# Shaping a minibinder against mouse cystatin-F

The target is cystatin-F from Mus musculus.

Target sequence: ARPPDFCSKDLISSVKPGFPKTIETNNPGVLKAARHSVEKFNNCTNDIFLFKESHVSKALVQVVKGLKYMLEVKIGRTTCRKTMHHQLDNCDFQTNPALKRTLYCYSEVWVIPWLHSFEVPVLLCQ

Starting minibinder: HLSPEEAERRRTEGQIQLVLEKLTEGMERRLERVASGELPDDEETRERMEEFLNVGRILLEIIKPYENIDPEQIEQLKEVMRRMEAVLAQ

Co-folded model of the target and the binder:
């Protein structure tokens, strides 16, 4: 059975961490964090199709224990069915208006490489 | 007595120093495990190394305005990053 919609929980970080810094949205770490965010979305929702990140419009980073990314990321439904073994890199976005869906998300992604850890403690999609 | 801004800067510098030390040590340990054959040359191992490098590159960019960061630690991180990049280039 698919998990319940716990990823749709309203988890908003209103705390401004000391000295967050804007970084380029095409930074490889930002792009990987966006991928982590949409993977969390897919693991926590019941859609038939996988979603994929399409655009990062804003990225902040802060040094904590590791790095914390704070992202504004647009995600869209793909043509890849969740029950198949797909790599998201190979998934195309839906173009059929009846199936097309776009969500605008805020996410926080916390990466600690020496602990082999990445988490998405905050994910809020419209 | 430090202003709130100065106190926050010193805390951030302390966090940066800790992350530099842990990242360098973690990268060194990972490189040793790859060289010994303990870790296989597979996609998961390469993705983990890429995460180390992603963090290292961002850290080197965001630490530039901080004055109280040990330059030897910065050079150690840069060196281990070069080694890890060379492994990924194979």

Every structure and binding effect described here is a computed prediction, with nothing measured at the bench.

## The hydrophobic surface around target L67 and W114

Problem: In trial 1, what happens when V19F+F52W enlarges a side chain on each of the binder's first two helices?

Solution: The pair is predicted to impair binding, so the starting design remains the reference, the best so far. Binder F19 reaches target L67 but leaves V63, while binder W52 meets the same target P113 and W114 as before. Binder I16 and L23 lose their contacts, suggesting that the added bulk displaces its neighbors.

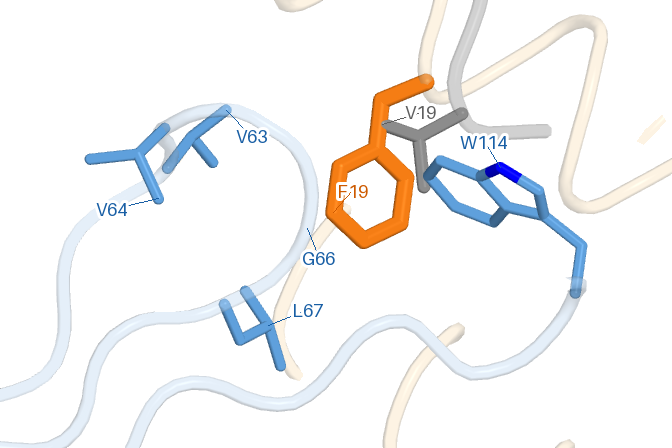
V19F beside target V63, V64, G66, L67 and W114, with the old side chain gray, the new one orange and target residues blue. Only one of the repeated predictions is pictured each time, with dashes for its possible hydrogen bonds; the text follows the consensus of the predictions, so the two can differ.

Problem: How does helix 2 respond to V55H+I62V in trial 2?

Solution: Predicted binding is about the same, and the reference stays. Binder H55 keeps valine's contacts with target L67 and P113 and adds a hydrogen bond to Y69. The shorter binder V62 retains target V63 but loses K21, so gains and losses may cancel.

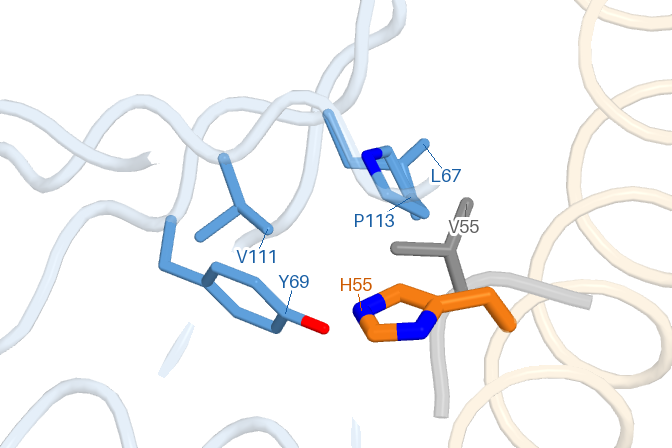
V55H among target L67, Y69, V111 and P113.

Problem: What does R48W+V55I do in trial 3?

Solution: It leaves predicted binding essentially unchanged and is not kept. Where binder R48 only grazes target H116, tryptophan rests against it and hydrogen-bonds to the target's P113 backbone. Binder I55 keeps valine's partners, while binder L23 loses target P113.

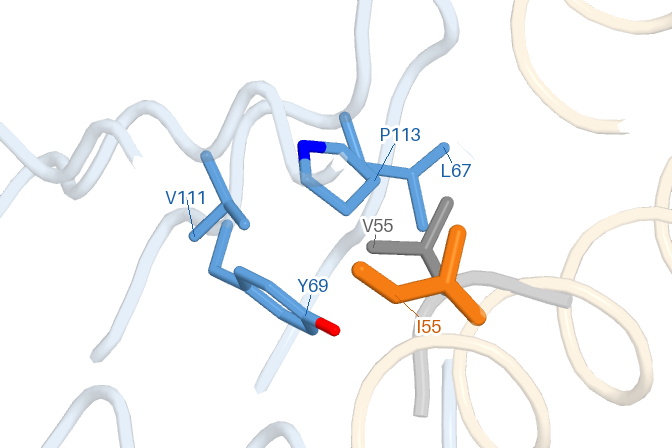
V55I with target L67, Y69, V111 and P113.

Problem: Trial 4 introduces L23Y+E51I; how does it compare with the reference?

Solution: These mutations are predicted to impair binding severely and are dropped. Binder Y23 keeps target W114 but loses P113, and binder position 51, now uncharged, trades target V111 for F118. Binder V19 and F52 also lose target W114, hinting at a wider disturbance of the hydrophobic fit.

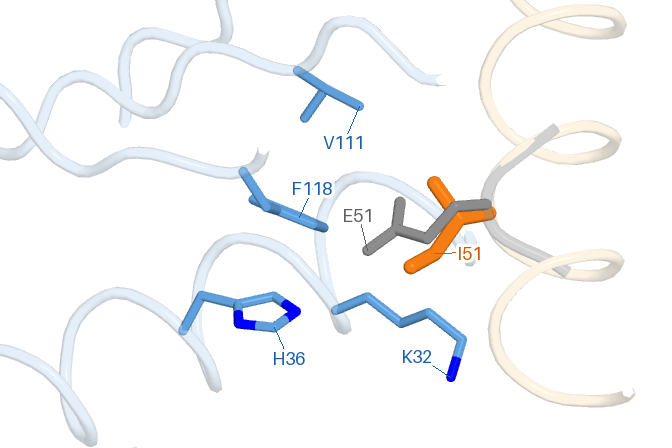
E51I near target K32, H36, V111 and F118.

## From target F19 to the patch around V63

Problem: What follows from E8N+N54Y in trial 5?

Solution: Little change in binding is predicted, and neither mutation carries forward. Binder N8 stays against target G18 and F19, adding a hydrogen bond to the G18 backbone. Despite its large ring, binder Y54 finds the same partners as asparagine, target P28 and G29.

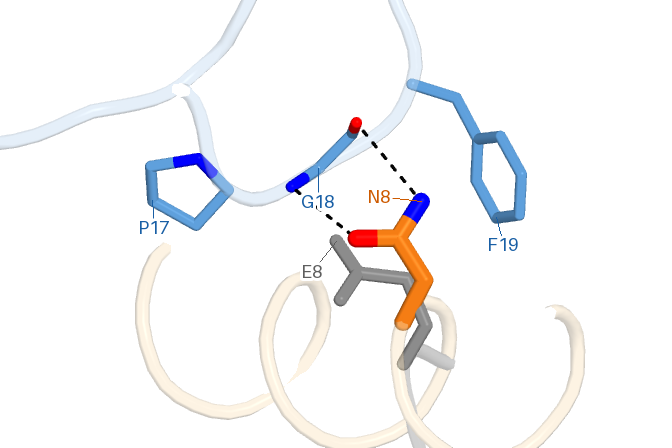
E8N alongside target P17, G18 and F19.

Problem: In trial 6, how does the binder fare with R30S+I62E?

Solution: The combination is predicted to impair binding, so the reference stands. Binder S30 gives up arginine's faint contact with target H116. Binder E62 still touches target K21 and V63, but forms no salt bridge with the lysine. Placing a charge against valine may be costly, though the paired mutations leave the cause open.

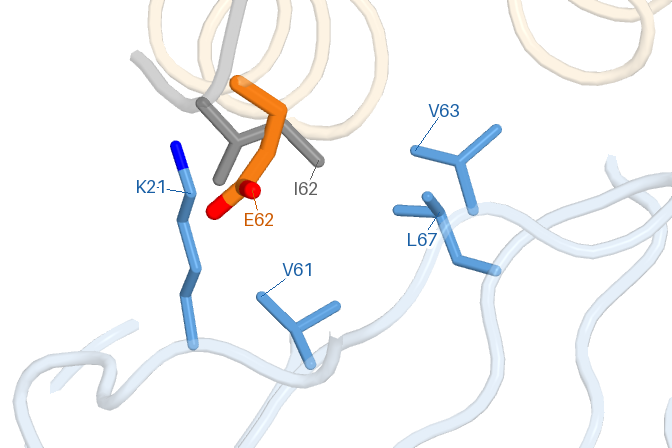
I62E next to target K21, V61, V63 and L67.

Problem: What is the effect of the aromatic pair V19Y+I58F in trial 7?

Solution: It is predicted to impair binding greatly and is discarded. In the reference, binder V19 lies against target V63, G66 and W114, and binder I58 nestles among target N27, V61, L67 and Y69. The mutant cannot be placed reliably on the target, so crowding by the rings is only a plausible guess.

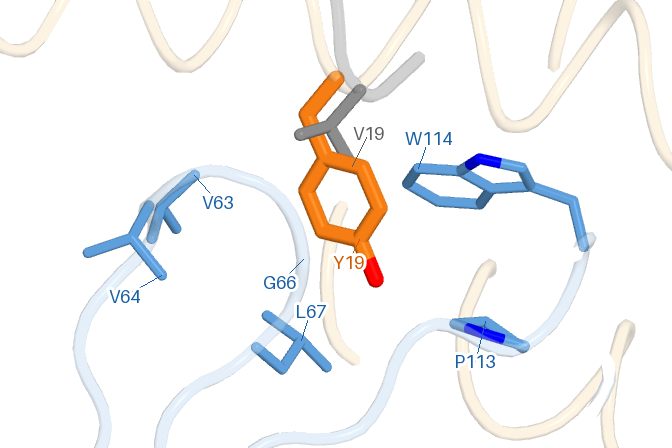
V19Y with target V63, V64, G66, L67, P113 and W114.

Problem: And when trial 8 trims both valines with V19A+V55A?

Solution: This is predicted to improve binding slightly and becomes the reference. Binder A19 merely brushes target V63 and W114, while binder A55 keeps target P113 and loses L67. Elsewhere, binder E51 gains a salt bridge to target K32, and binder N54 a hydrogen bond to target N27. Smaller side chains may let the helices settle where these polar pairs can form.

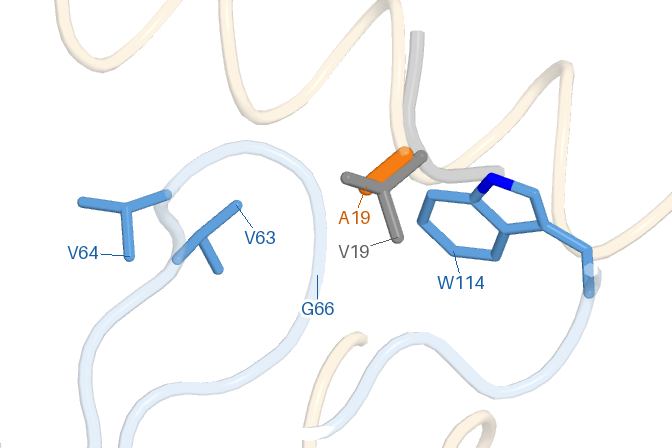
V19A facing target V63, V64, G66 and W114.

Problem: What does trial 9 yield with K22F+I58D?

Solution: The mutations are predicted to impair binding sharply, and neither is kept. Beforehand, binder K22 leans on target W114, and binder I58 sits among target I23, V61, L67 and Y69. Burying aspartate in such greasy surroundings is probably expensive, but the mutant's placement is too uncertain to reveal its contacts.

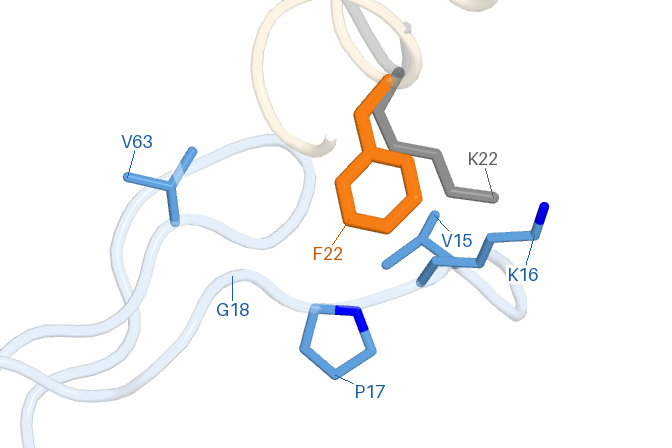
K22F with target V15, K16, P17, G18 and V63, the old binder overlaid on the new pose.

## The rim at target K65, K32 and H116

Problem: How does Q15E+L18Y+R48D play out in trial 10?

Solution: Together the three are predicted to improve binding a little, and all enter the reference. Binder E15 keeps glutamine's hydrogen bond to the target K65 backbone and adds contact with V63 and V64. Binder Y18 reaches target W114, where leucine has no steady partner. Binder D48 removes a positive charge near target K32 and hydrogen-bonds to H116. Any of these could contribute.

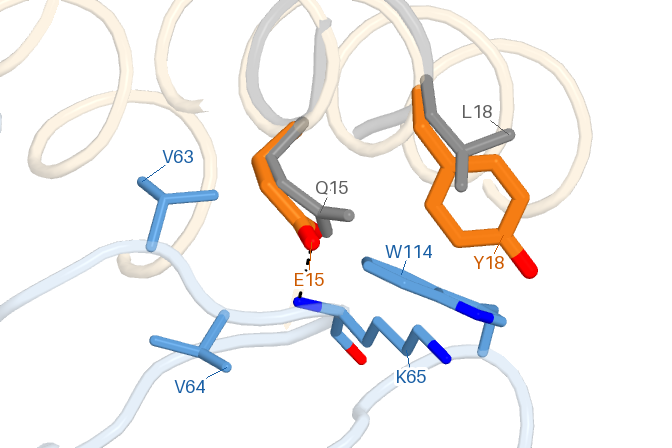
Q15E+L18Y by target V63, V64, K65 and W114, with the old binder superimposed on the new pose.

Problem: What about trial 11, where E25P+D41L alters helix 1 and a loop?

Solution: The pair is predicted to improve binding slightly and carries forward. Neither position touches the target consistently, before or after, so their own contacts do not explain the result. Elsewhere, binder E15 gains a salt bridge to target K65, and binder F52 meets target H116.

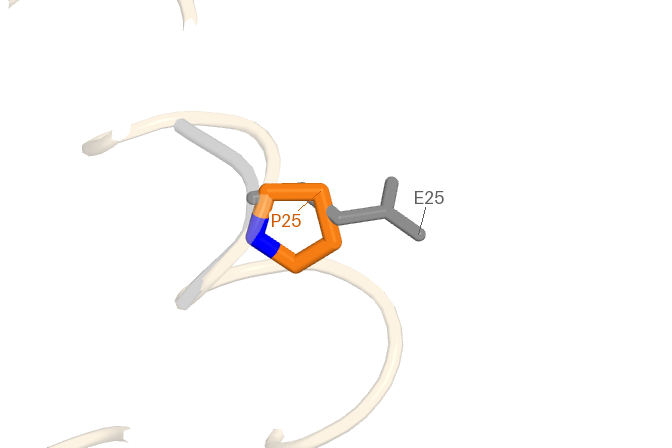
E25P on the binder, with no target residue near enough to draw.

Problem: In trial 12, what comes of removing charges with K22L+E51Q?

Solution: Doing so is predicted to impair binding, and the reference holds. Binder L22 touches target W114 just as lysine does. Binder Q51 remains against target K32 but cannot form the salt bridge, a plausible cost even though binder E47 now pairs with that lysine.

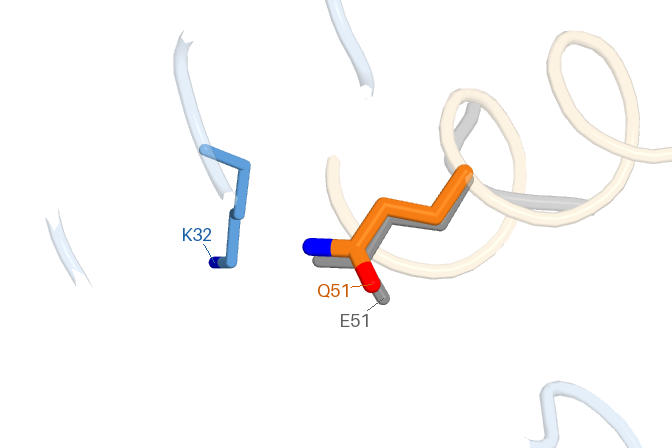
E51Q opposite target K32.

Problem: Where does E8S+D48H leave the design in trial 13?

Solution: Predicted binding stays about level, so the reference is unchanged. Binder S8 exchanges glutamate's contact with target F19 for hydrogen bonds to the target backbone at K16 and G18. Binder H48 loses the hydrogen bond to target H116, perhaps offsetting that gain.

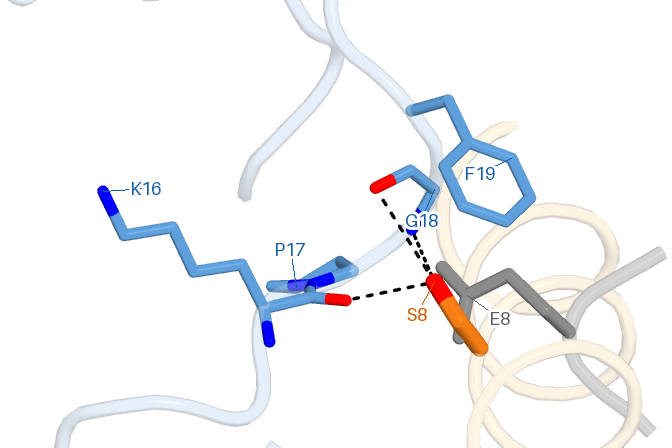
E8S beside target K16, P17, G18 and F19.

Problem: How does the interface respond to Y18H+N54D in trial 14?

Solution: This pair is predicted to impair binding heavily and is set aside. Binder H18 loses tyrosine's contacts with target K65 and W114, and binder D54 keeps target P28 but loses the hydrogen bond to N27. The salt bridge from binder E15 to target K65 also disappears. With losses on both helices, neither mutation can be singled out.

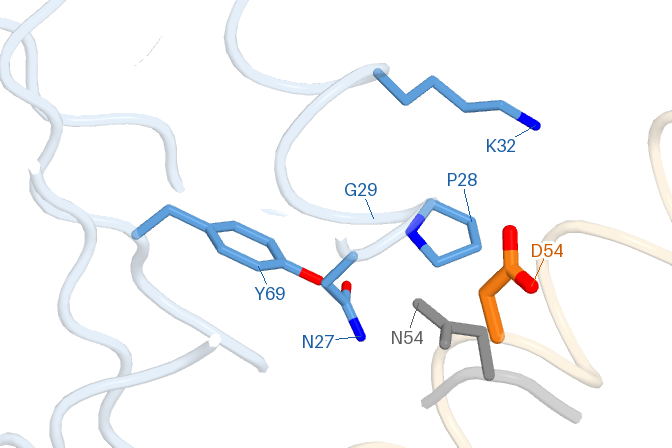
N54D among target N27, P28, G29, K32 and Y69.

Problem: What does trial 15 show for R30S+E51Q?

Solution: The mutations are predicted to impair binding and are not adopted. Binder R30 by now hydrogen-bonds to target H116, which serine hardly reaches. Binder Q51 touches target K32 and F118 but again lacks the salt bridge. The echo of trial 12 suggests that this charge matters, although E51Q is not isolated in either.

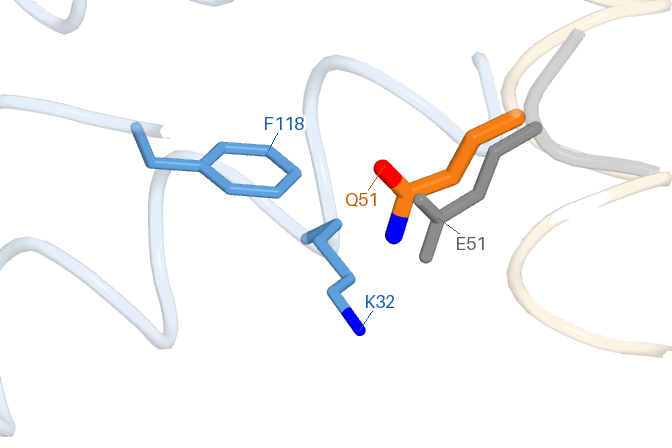
E51Q with target K32 and F118.

## Around target W114 and its neighbors

Problem: In trial 16, what difference does G26A+P65G make?

Solution: It is predicted to improve binding slightly, giving a new reference. Binder A26 sets its methyl group against target W114, where glycine makes no lasting contact. Binder position 65 has no steady partner either way. The extra packing may help, as may alanine's preference for helices or the removal of a proline from helix 2.

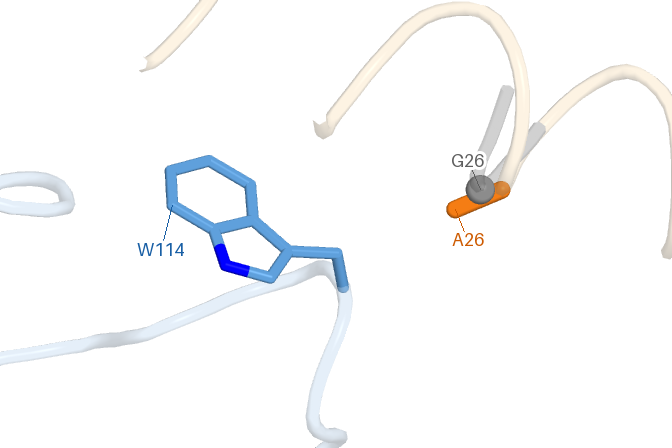
G26A next to target W114.

Problem: How does R30T+F52H compare in trial 17?

Solution: Binding is expected to stay much the same, and the reference is retained. Binder T30 loses the hydrogen bond to target H116. Binder H52 also leaves that histidine, but stays against target P113 and adds a hydrogen bond to its backbone, which may compensate.

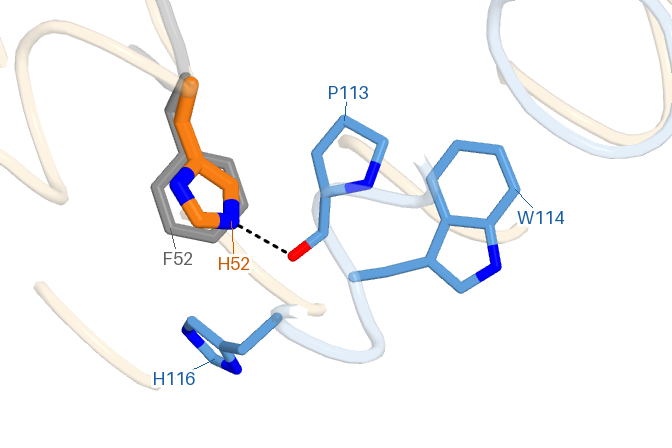
F52H near target P113, W114 and H116.

Problem: What happens on helix 1 with I16F+Y18Q in trial 18?

Solution: The change is predicted to impair binding and is not kept. Binder F16 makes fuller contact with target V63 than isoleucine does, but binder Q18 loses target W114 and only skims K65. Binder E8 and R9 also slip off target F19. As in trial 14, losing the tyrosine may be part of the cost.

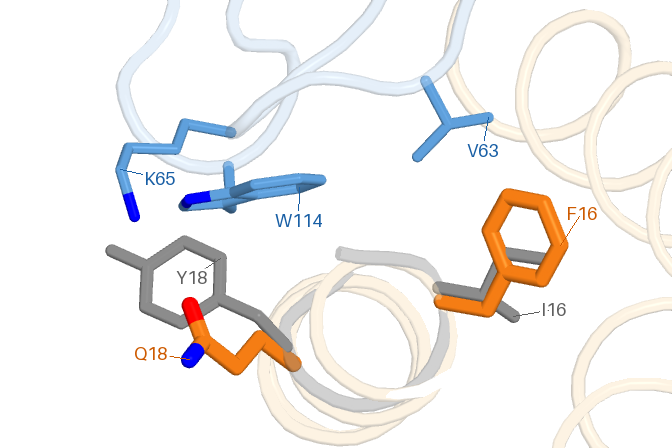
I16F+Y18Q alongside target V63, K65 and W114.

## The interface as a whole

The best design comes from trial 16 and carries Q15E+L18Y+V19A+E25P+G26A+D41L+R48D+V55A+P65G. Its small steps together are predicted to improve binding greatly over the start, and its interface is modelled with confidence.

Final sequence: HLSPEEAERRRTEGEIQYALEKLTPAMERRLERVASGELPLDEETREDMEEFLNAGRILLEIIKGYENIDPEQIEQLKEVMRRMEAVLAQ

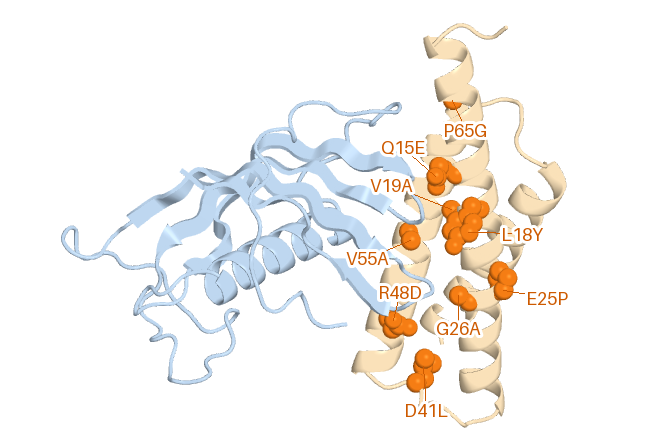
The final complex, with the target pale blue, the binder pale orange and side chains that differ from the start as orange spheres.

Because the mutations come in groups, the preferences at single positions are inferences. The predictions favor a compact hydrophobic center: binder I58 against target I23, V61, L67 and Y69, binder I62 against target V63, and small side chains at binder 19 and 55. Target W114 is surrounded by binder Y18, A19, K22, L23 and A26, with tyrosine apparently preferred at 18.

Around that center, they favor matched polar partners: binder E51 for target K32, binder N54 for target N27, and binder E15 for the target K65 backbone. Binder R30 and D48 hydrogen-bond to target H116, though each bond can be lost in a variant that fares about the same.

The predictions argue against large rings at binder 19 or 58, acids at 58 or 62, a neutral residue at 51, and smaller polar replacements for binder Y18.